Engineer: The target is 5-carboxymethyl-2-hydroxymuconate Delta-isomerase from Rhodobacterales.

Target sequence: MPHIVIEYFTETPLDRQALLQTALDTAADSGVMNRDDIKVRLLPAEAILLGDGRKSFMHVTISMLTGRTDAAKLGLAQAMTGALRVLCPQVGGISTDIRDMNPECYKKSLID

Starting nanobody: QVQLQESGGGLVQAGGSLRLSCAASERLFNVIFMGWYRQAPGKEREFVATIFDTGRLLYADSVKGRFTISRDNAKNTVYLQMNSLKPEDTAVYYCAALIDEGIVLRIYWGQGTQVTVSS

Backbone model:
Amino acid sequence: MPHIVIEYFTETPLDRQALLQTALDTAADSGVMNRDDIKVRLLPAEAILLGDGRKSFMHVTISMLTGRTDAAKLGLAQAMTGALRVLCPQVGGISTDIRDMNPECYKKSLID
Amino acid sequence: QVQLQESGGGLVQAGGSLRLSCAASERLFNVIFMGWYRQAPGKEREFVATIFDTGRLLYADSVKGRFTISRDNAKNTVYLQMNSLKPEDTAVYYCAALIDEGIVLRIYWGQGTQVTVSS
């Protein structure tokens, strides 16, 4: 059920499939979620203005049900930011934030 | 300050081999990855190979099976063994290290070493 949203703006095109695959693989290999539950998407920003003058960014939000320690979540955030930095050496800033989802308020429906 | 210095570049015939080395000026702590990138004239700097603090290795598709990254933790040195070199491997090769400095993961770059593969 984890949702991974990569918001970004870059001055040159990125390999979007490589980004999606890298994010999925990194999260799946983290030990805190199952590959079959992961949903990754890209959200390009139309325009940006960054206060430090950088011209590009990538911000990853990972939403998952509660139950993991802060250490496990920090490990995932570090792994995700690192893996994306490997792929994207020219992007000005890359950040990852982990959000807990309330299991009492979450539902999904899948078709076969 | 962290300073990275590459060595081992040069001129080589197609099909040949080179071994690049990257040494840090000081002991590195909290390293997320060390790795290699390259930049050919008129092109963007591109990923080549990386080794993570966990031991995980990643390679660009264009170098899989030909290049091998390795690390000597005792010396804070990373190596790139480049075999079966092709003219398209001609580039300046840069060492990079991503260091966990708290909220910020900071990337450090070496100054580069030229690799030229003649046909």

Analyst: All structures and binding effects here are computed predictions, and none has been measured.

Engineer: The first trial is p.Leu98Lys in the binder's CDR3, where leucine rests against target Arg85. What happens?

Analyst: It ranks far worse, and the starting nanobody remains the working design. No reliable binding arrangement emerges, plausibly because lysine puts a positive charge beside the positive arginine.

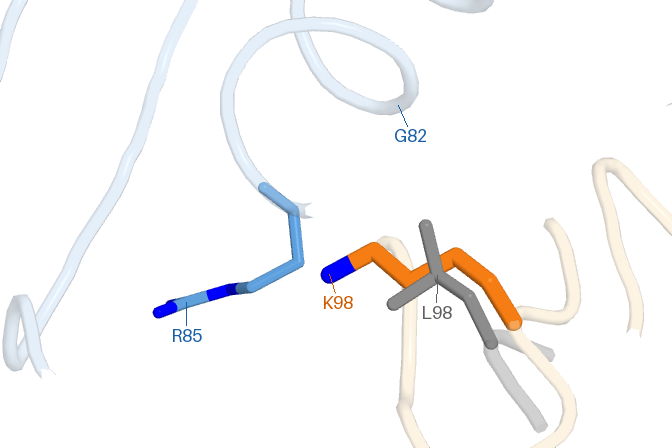
Binder p.Leu98Lys near target Gly82 and Arg85, with the old side chain gray, the new one orange and target residues blue. In every panel, a dashed line is a polar contact in that particular model; the discussion ignores those that don't recur across predictions.

Engineer: What about p.Met34Leu with p.Asp53Asn? In CDR1, Met34 has no steady target contact, while Asp53 in CDR2 grazes target Gln78.

Analyst: The pair is predicted to be tolerated, but is not kept. Both positions behave as before. Binder Phe33 gains contact with target Gly82, and binder Asp100 hydrogen-bonds to target Gln78, without evident benefit.

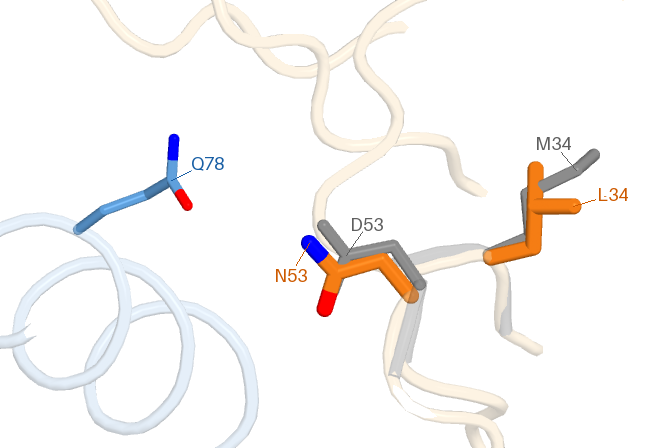
Binder p.Asp53Asn and p.Met34Leu, with target Gln78.

Engineer: And p.Asp53Asn with p.Ile107Leu, in CDR3 where isoleucine touches target Arg85?

Analyst: That comes out ahead in the prediction and becomes the working design. Leu107 still meets the arginine, and Asn53 has no steady contact. The previous trial's gains at binder Phe33 and Asp100 recur, so they hardly explain the improvement. Leucine's different branching may fit better, but neither mutation is isolated.

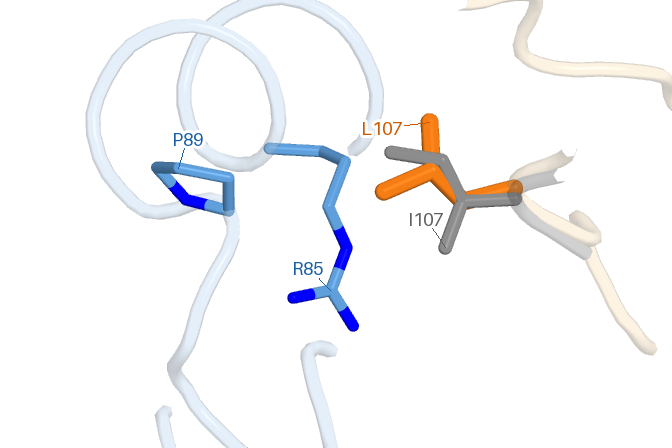
Binder p.Ile107Leu, with target Arg85 and Pro89.

Engineer: With that leucine against target Arg85, how does p.Leu107Tyr fare?

Analyst: It is predicted to be severely damaging, so leucine stays. The binder can't be placed with confidence. Since isoleucine and leucine both fit, the aromatic ring may be too bulky.

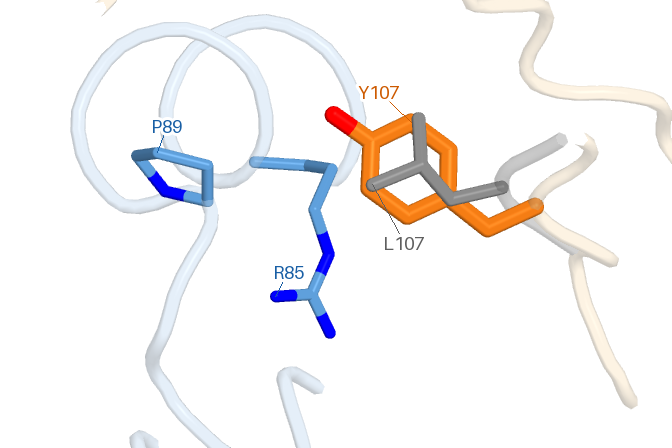
Binder p.Leu107Tyr, with target Arg85 and Pro89.

Engineer: Next are p.Phe52Leu and p.Arg56Leu in CDR2. Phe52 covers target Ala83 and Val86, while Arg56 skims target Asp25, Thr26 and Asp29.

Analyst: The ranking hardly moves, and neither is kept. Leu52 only brushes target Val86, and Leu56 has no steady contact. Binder Phe33 loses target Gly82, while binder Glu44 reaches target Thr12. The contacts don't clearly explain why these losses cost so little.

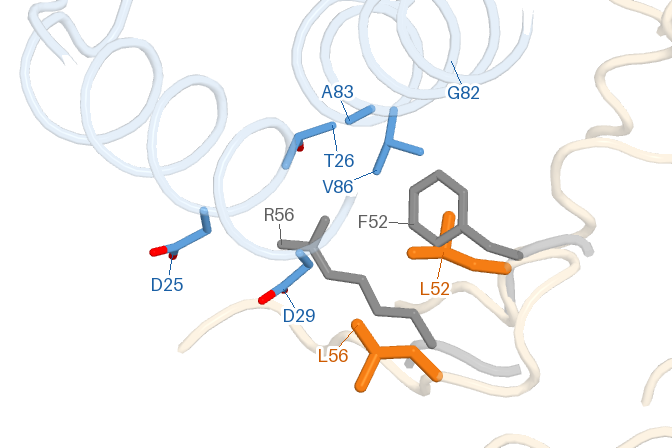
Binder p.Phe52Leu and p.Arg56Leu, with target Asp25, Thr26, Asp29, Ala83 and Val86.

Engineer: What of p.Phe33Leu with p.Asp100Thr? Phe33 in CDR1 lies across target Gly82, Arg85 and Val86, and Asp100 in CDR3 hydrogen-bonds to target Gln78.

Analyst: This variant is predicted to bind more weakly and is dropped. Leu33 loses the arginine, and Thr100 only grazes the glutamine. Binder Phe52, Leu107 and Trp109 lose target Val86, Arg85 and Pro89 respectively, although binder Arg56 and Leu98 gain contacts. The broad ring may help seat the binder, but either mutation could be responsible.

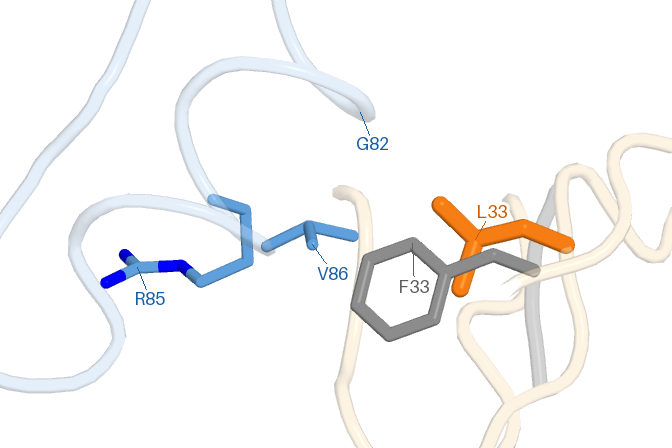
Binder p.Phe33Leu, with target Gly82, Arg85 and Val86.

Engineer: Now take p.Phe33Asn with p.Arg56Ser, replacing that same ring and the arginine that skims target Asp25, Thr26 and Asp29.

Analyst: They come out far behind in the prediction and are discarded. There is no dependable complex to inspect. Small, polar asparagine probably covers the target helix poorly, though this trial can't separate the mutations.

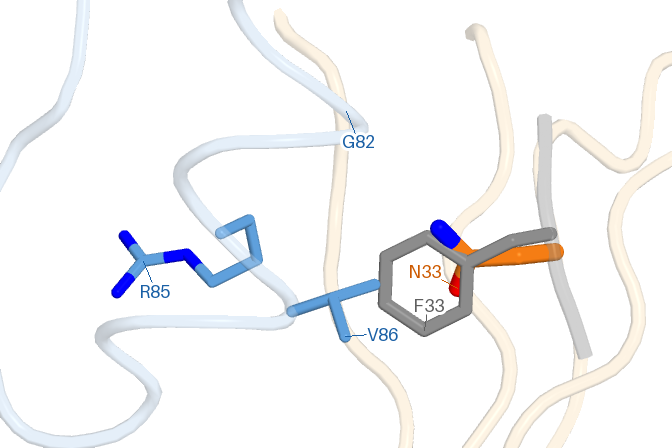
Binder p.Phe33Asn, with target Gly82, Arg85 and Val86.

Engineer: Thr50 in CDR2 sits against target Val86. What does p.Thr50Tyr do?

Analyst: It ranks worse, so threonine stays. Tyr50 still touches the valine, and binder Tyr37 adds a hydrogen bond to the backbone of target Arg85. Those contacts don't explain the decline, though crowding is possible.

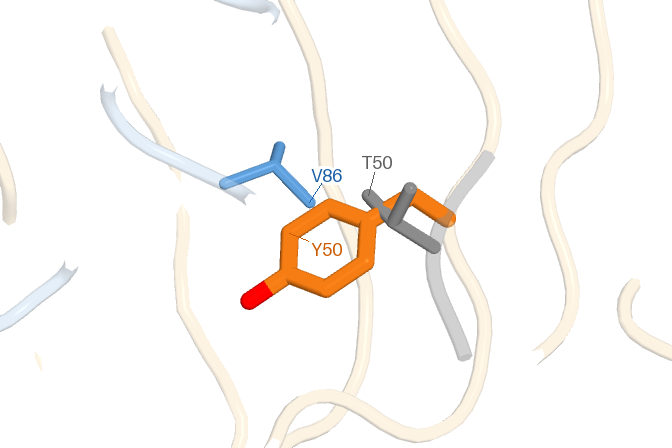
Binder p.Thr50Tyr, with target Val86.

Engineer: How about p.Phe52Met with p.Leu107Asp? The phenylalanine touches target Ala83 and Val86, and the leucine target Arg85.

Analyst: Together they are predicted to be damaging, and neither carries forward. Met52 meets target Gly82 and Ala83 but leaves the valine. Asp107 forms no steady contact, despite the prospect of a salt bridge, and binder Trp109 loses target Pro89. Lost nonpolar packing at either site could account for it.

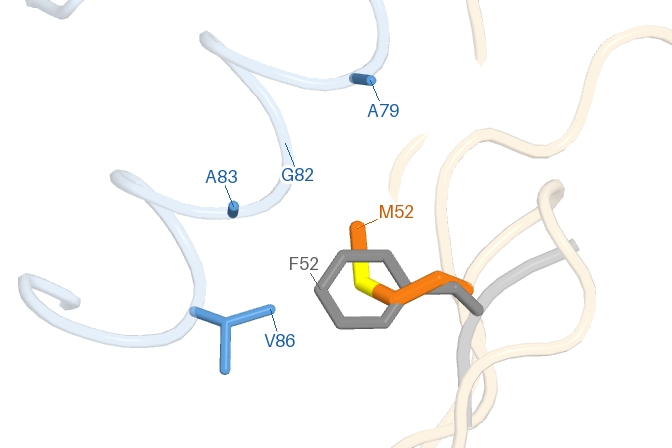
Binder p.Phe52Met, with target Ala79, Gly82, Ala83 and Val86.

Engineer: Leu58 in CDR2 only brushes target Val86. What follows from p.Leu58Met?

Analyst: The nanobody is predicted to bind more tightly, and Met58 joins the working design. It settles against target Val86 and Leu87, while binder Phe52 gains target Gly82. Methionine's longer, flexible chain probably reaches this hydrophobic patch more easily.

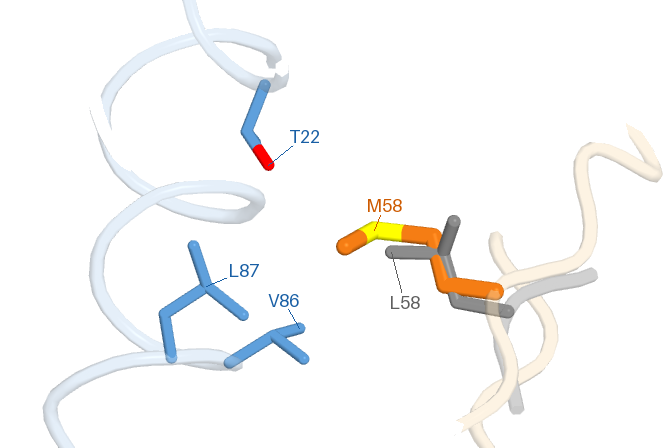
Binder p.Leu58Met, with target Thr22, Val86 and Leu87.

Engineer: Next is p.Met34Val with p.Asp100Pro. Met34 lacks a steady target contact, and Asp100 hydrogen-bonds to target Gln78.

Analyst: They come out about level in the prediction, leaving the working design unchanged. Val34 makes no steady contact, Pro100 just skims the glutamine, and binder Phe52 loses target Gly82. The hydrogen bond seems dispensable.

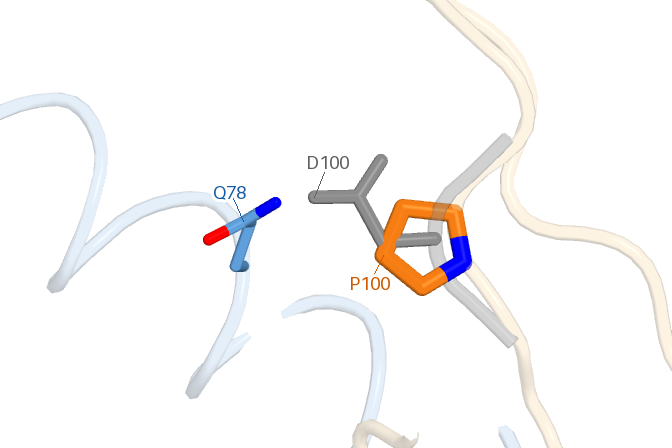
Binder p.Asp100Pro, with target Gln78.

Engineer: And p.Val104Ile, at a CDR3 position with no lasting target contact?

Analyst: It ranks about the same and is not adopted. Isoleucine doesn't engage the target either, so its extra carbon presumably has nothing to cover.

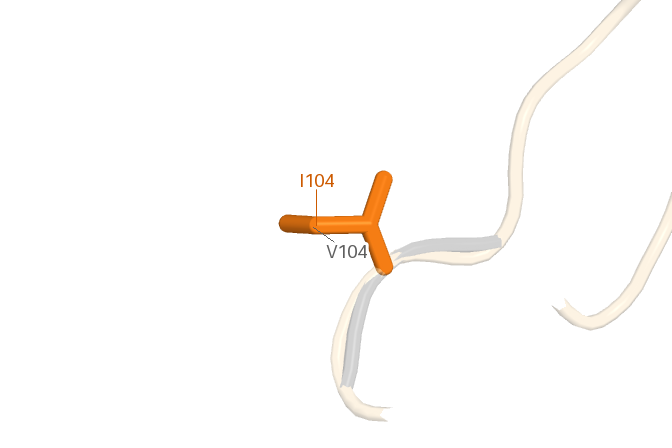
Binder p.Val104Ile, with no target residue close enough to draw.

Engineer: Ile32 in CDR1 leans on target Gln78. How does p.Ile32His compare?

Analyst: It comes out behind in the prediction and is set aside. His32 touches target Gln78 and Gly82 and hydrogen-bonds to the glutamine's backbone, while binder Phe52 loses that glycine. The ring may disturb neighboring packing by more than its hydrogen bond repays.

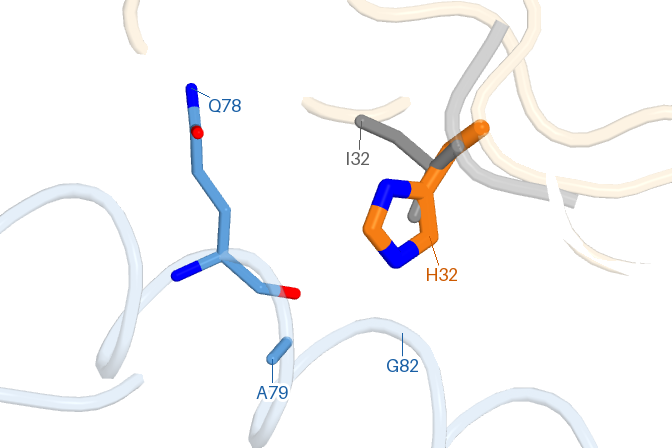
Binder p.Ile32His, with target Gln78, Ala79 and Gly82.

Engineer: What about p.Phe52Tyr with p.Leu98His? Phe52 now spans target Gly82, Ala83 and Val86, and Leu98 rests on target Arg85.

Analyst: The pair ranks far worse and is dropped. His98 keeps the arginine, but Tyr52 retains only the valine. Binder Met58 loses target Val86 and Leu87, and binder Arg56 loses a hydrogen bond to target Thr26. The losses cluster in CDR2, suggesting that this loop is displaced.

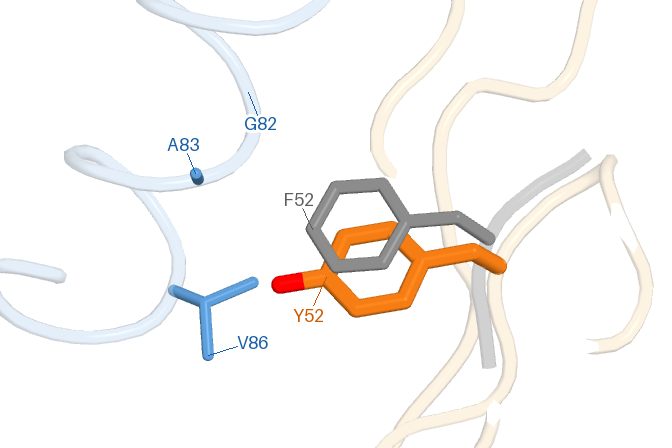
Binder p.Phe52Tyr, with target Gly82, Ala83 and Val86.

Engineer: What does p.Phe33Asn do alone, replacing the ring over target Gly82, Arg85 and Val86?

Analyst: That variant is predicted to bind much more weakly, so Phe33 stays. Asn33 scarcely reaches the glycine and valine. Binder Phe52 and Met58 both lose the valine, and Met58 also loses target Leu87. Gains, including a salt bridge from binder Arg56 to target Asp29, don't compensate. The ring likely anchors the surrounding hydrophobic contacts.

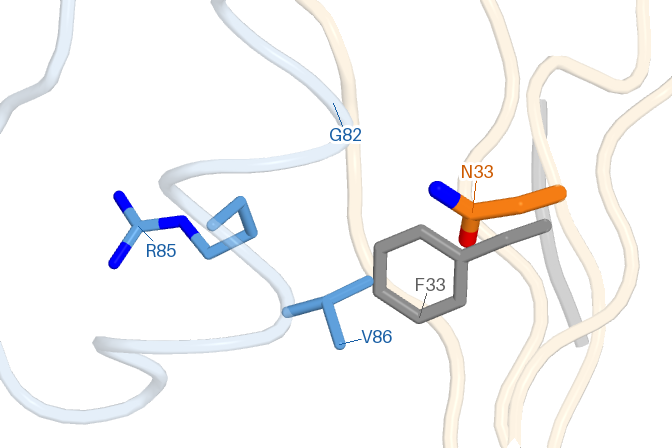
Binder p.Phe33Asn, with target Gly82, Arg85 and Val86.

Engineer: And p.Phe52Tyr alone, where phenylalanine spans target Gly82, Ala83 and Val86?

Analyst: It is predicted to be highly damaging and is rejected. Again Tyr52 keeps only the valine, while binder Phe33, Arg56 and Met58 lose contacts. The added hydroxyl is enough to do this, probably because it lacks room or a polar partner.

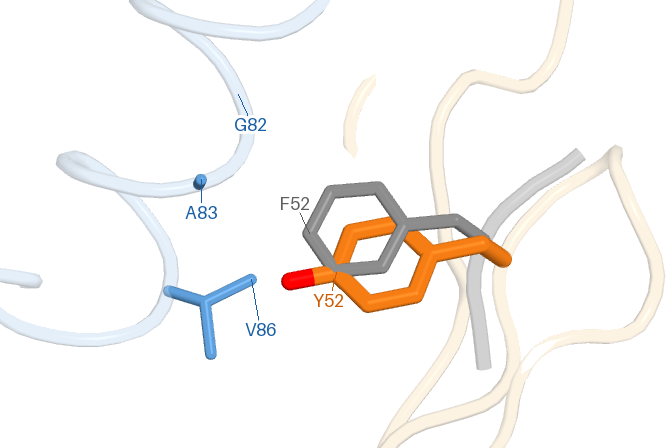
Binder p.Phe52Tyr, with target Gly82, Ala83 and Val86.

Engineer: How about p.Ile32Asn with p.Leu105Gly? Ile32 touches target Gln78, and Leu105 in CDR3 touches target Thr81.

Analyst: The combination is predicted to be advantageous and becomes the working design. Asn32 hydrogen-bonds to the glutamine's backbone, and Gly105 has no steady contact. Binder Arg56 gains a salt bridge to target Asp29, binder Met58 trades target Val86 for Thr22, and binder Asp100 loses its hydrogen bond. A compact polar residue and a more flexible loop may let the binder settle differently, but neither mutation can take the credit alone.

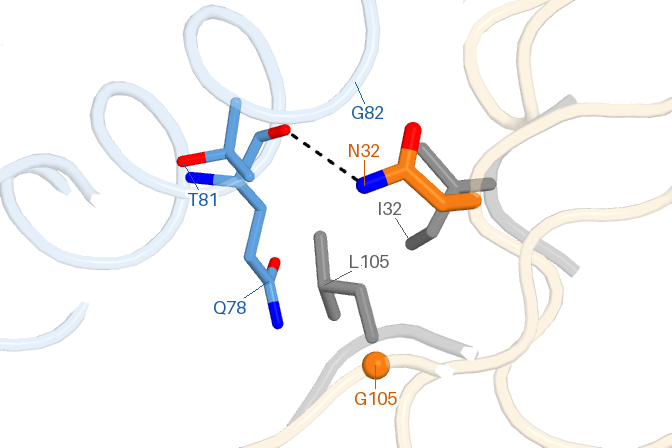
Binder p.Ile32Asn and p.Leu105Gly, with target Gln78, Thr81 and Gly82.

Engineer: Which design ranks best overall?

Analyst: That one, carrying p.Ile32Asn, p.Asp53Asn, p.Leu58Met, p.Leu105Gly and p.Ile107Leu. It ranks far better than the start, with a confidently predicted interface.

Final sequence: QVQLQESGGGLVQAGGSLRLSCAASERLFNVNFMGWYRQAPGKEREFVATIFNTGRLMYADSVKGRFTISRDNAKNTVYLQMNSLKPEDTAVYYCAALIDEGIVGRLYWGQGTQVTVSS

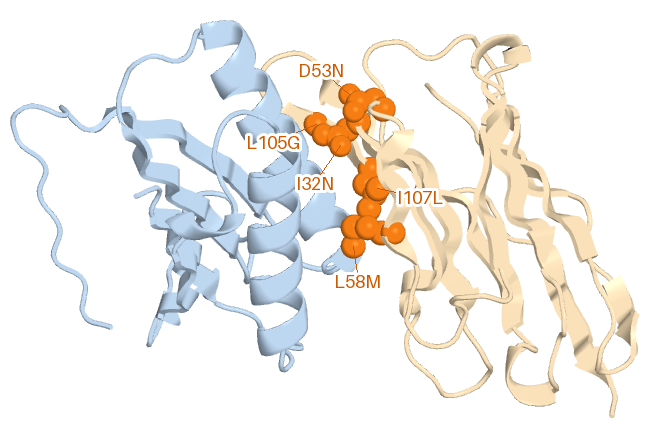
The whole final complex, with the target pale blue, the binder pale orange and side chains that differ from the start as orange spheres.

Engineer: So what does this target want from a binder?

Analyst: The predictions favor close, largely nonpolar coverage of the target helix around Gly82, Ala83, Arg85 and Val86. Binder Phe33 and Phe52 supply unsubstituted rings, Phe47 and a small Thr50 also meet the valine, and Tyr37 hydrogen-bonds to its backbone. Binder Leu98 lies against target Arg85, while binder Tyr37, Leu107 and Trp109 end up around target Pro89.

At the edges, they favor a flexible binder Met58 reaching target Thr22 and Leu87, and Asn32 paired with Gly105 in the binder. Binder Arg56 bonds to target Thr26 and Asp29, though its replacement is tolerated in an earlier pair.

They disfavor asparagine at binder position 33, lysine at 98, histidine at 32, and tyrosine at 50, 52 or 107. An added hydrogen bond or salt bridge does not appear to make up for disturbed central packing.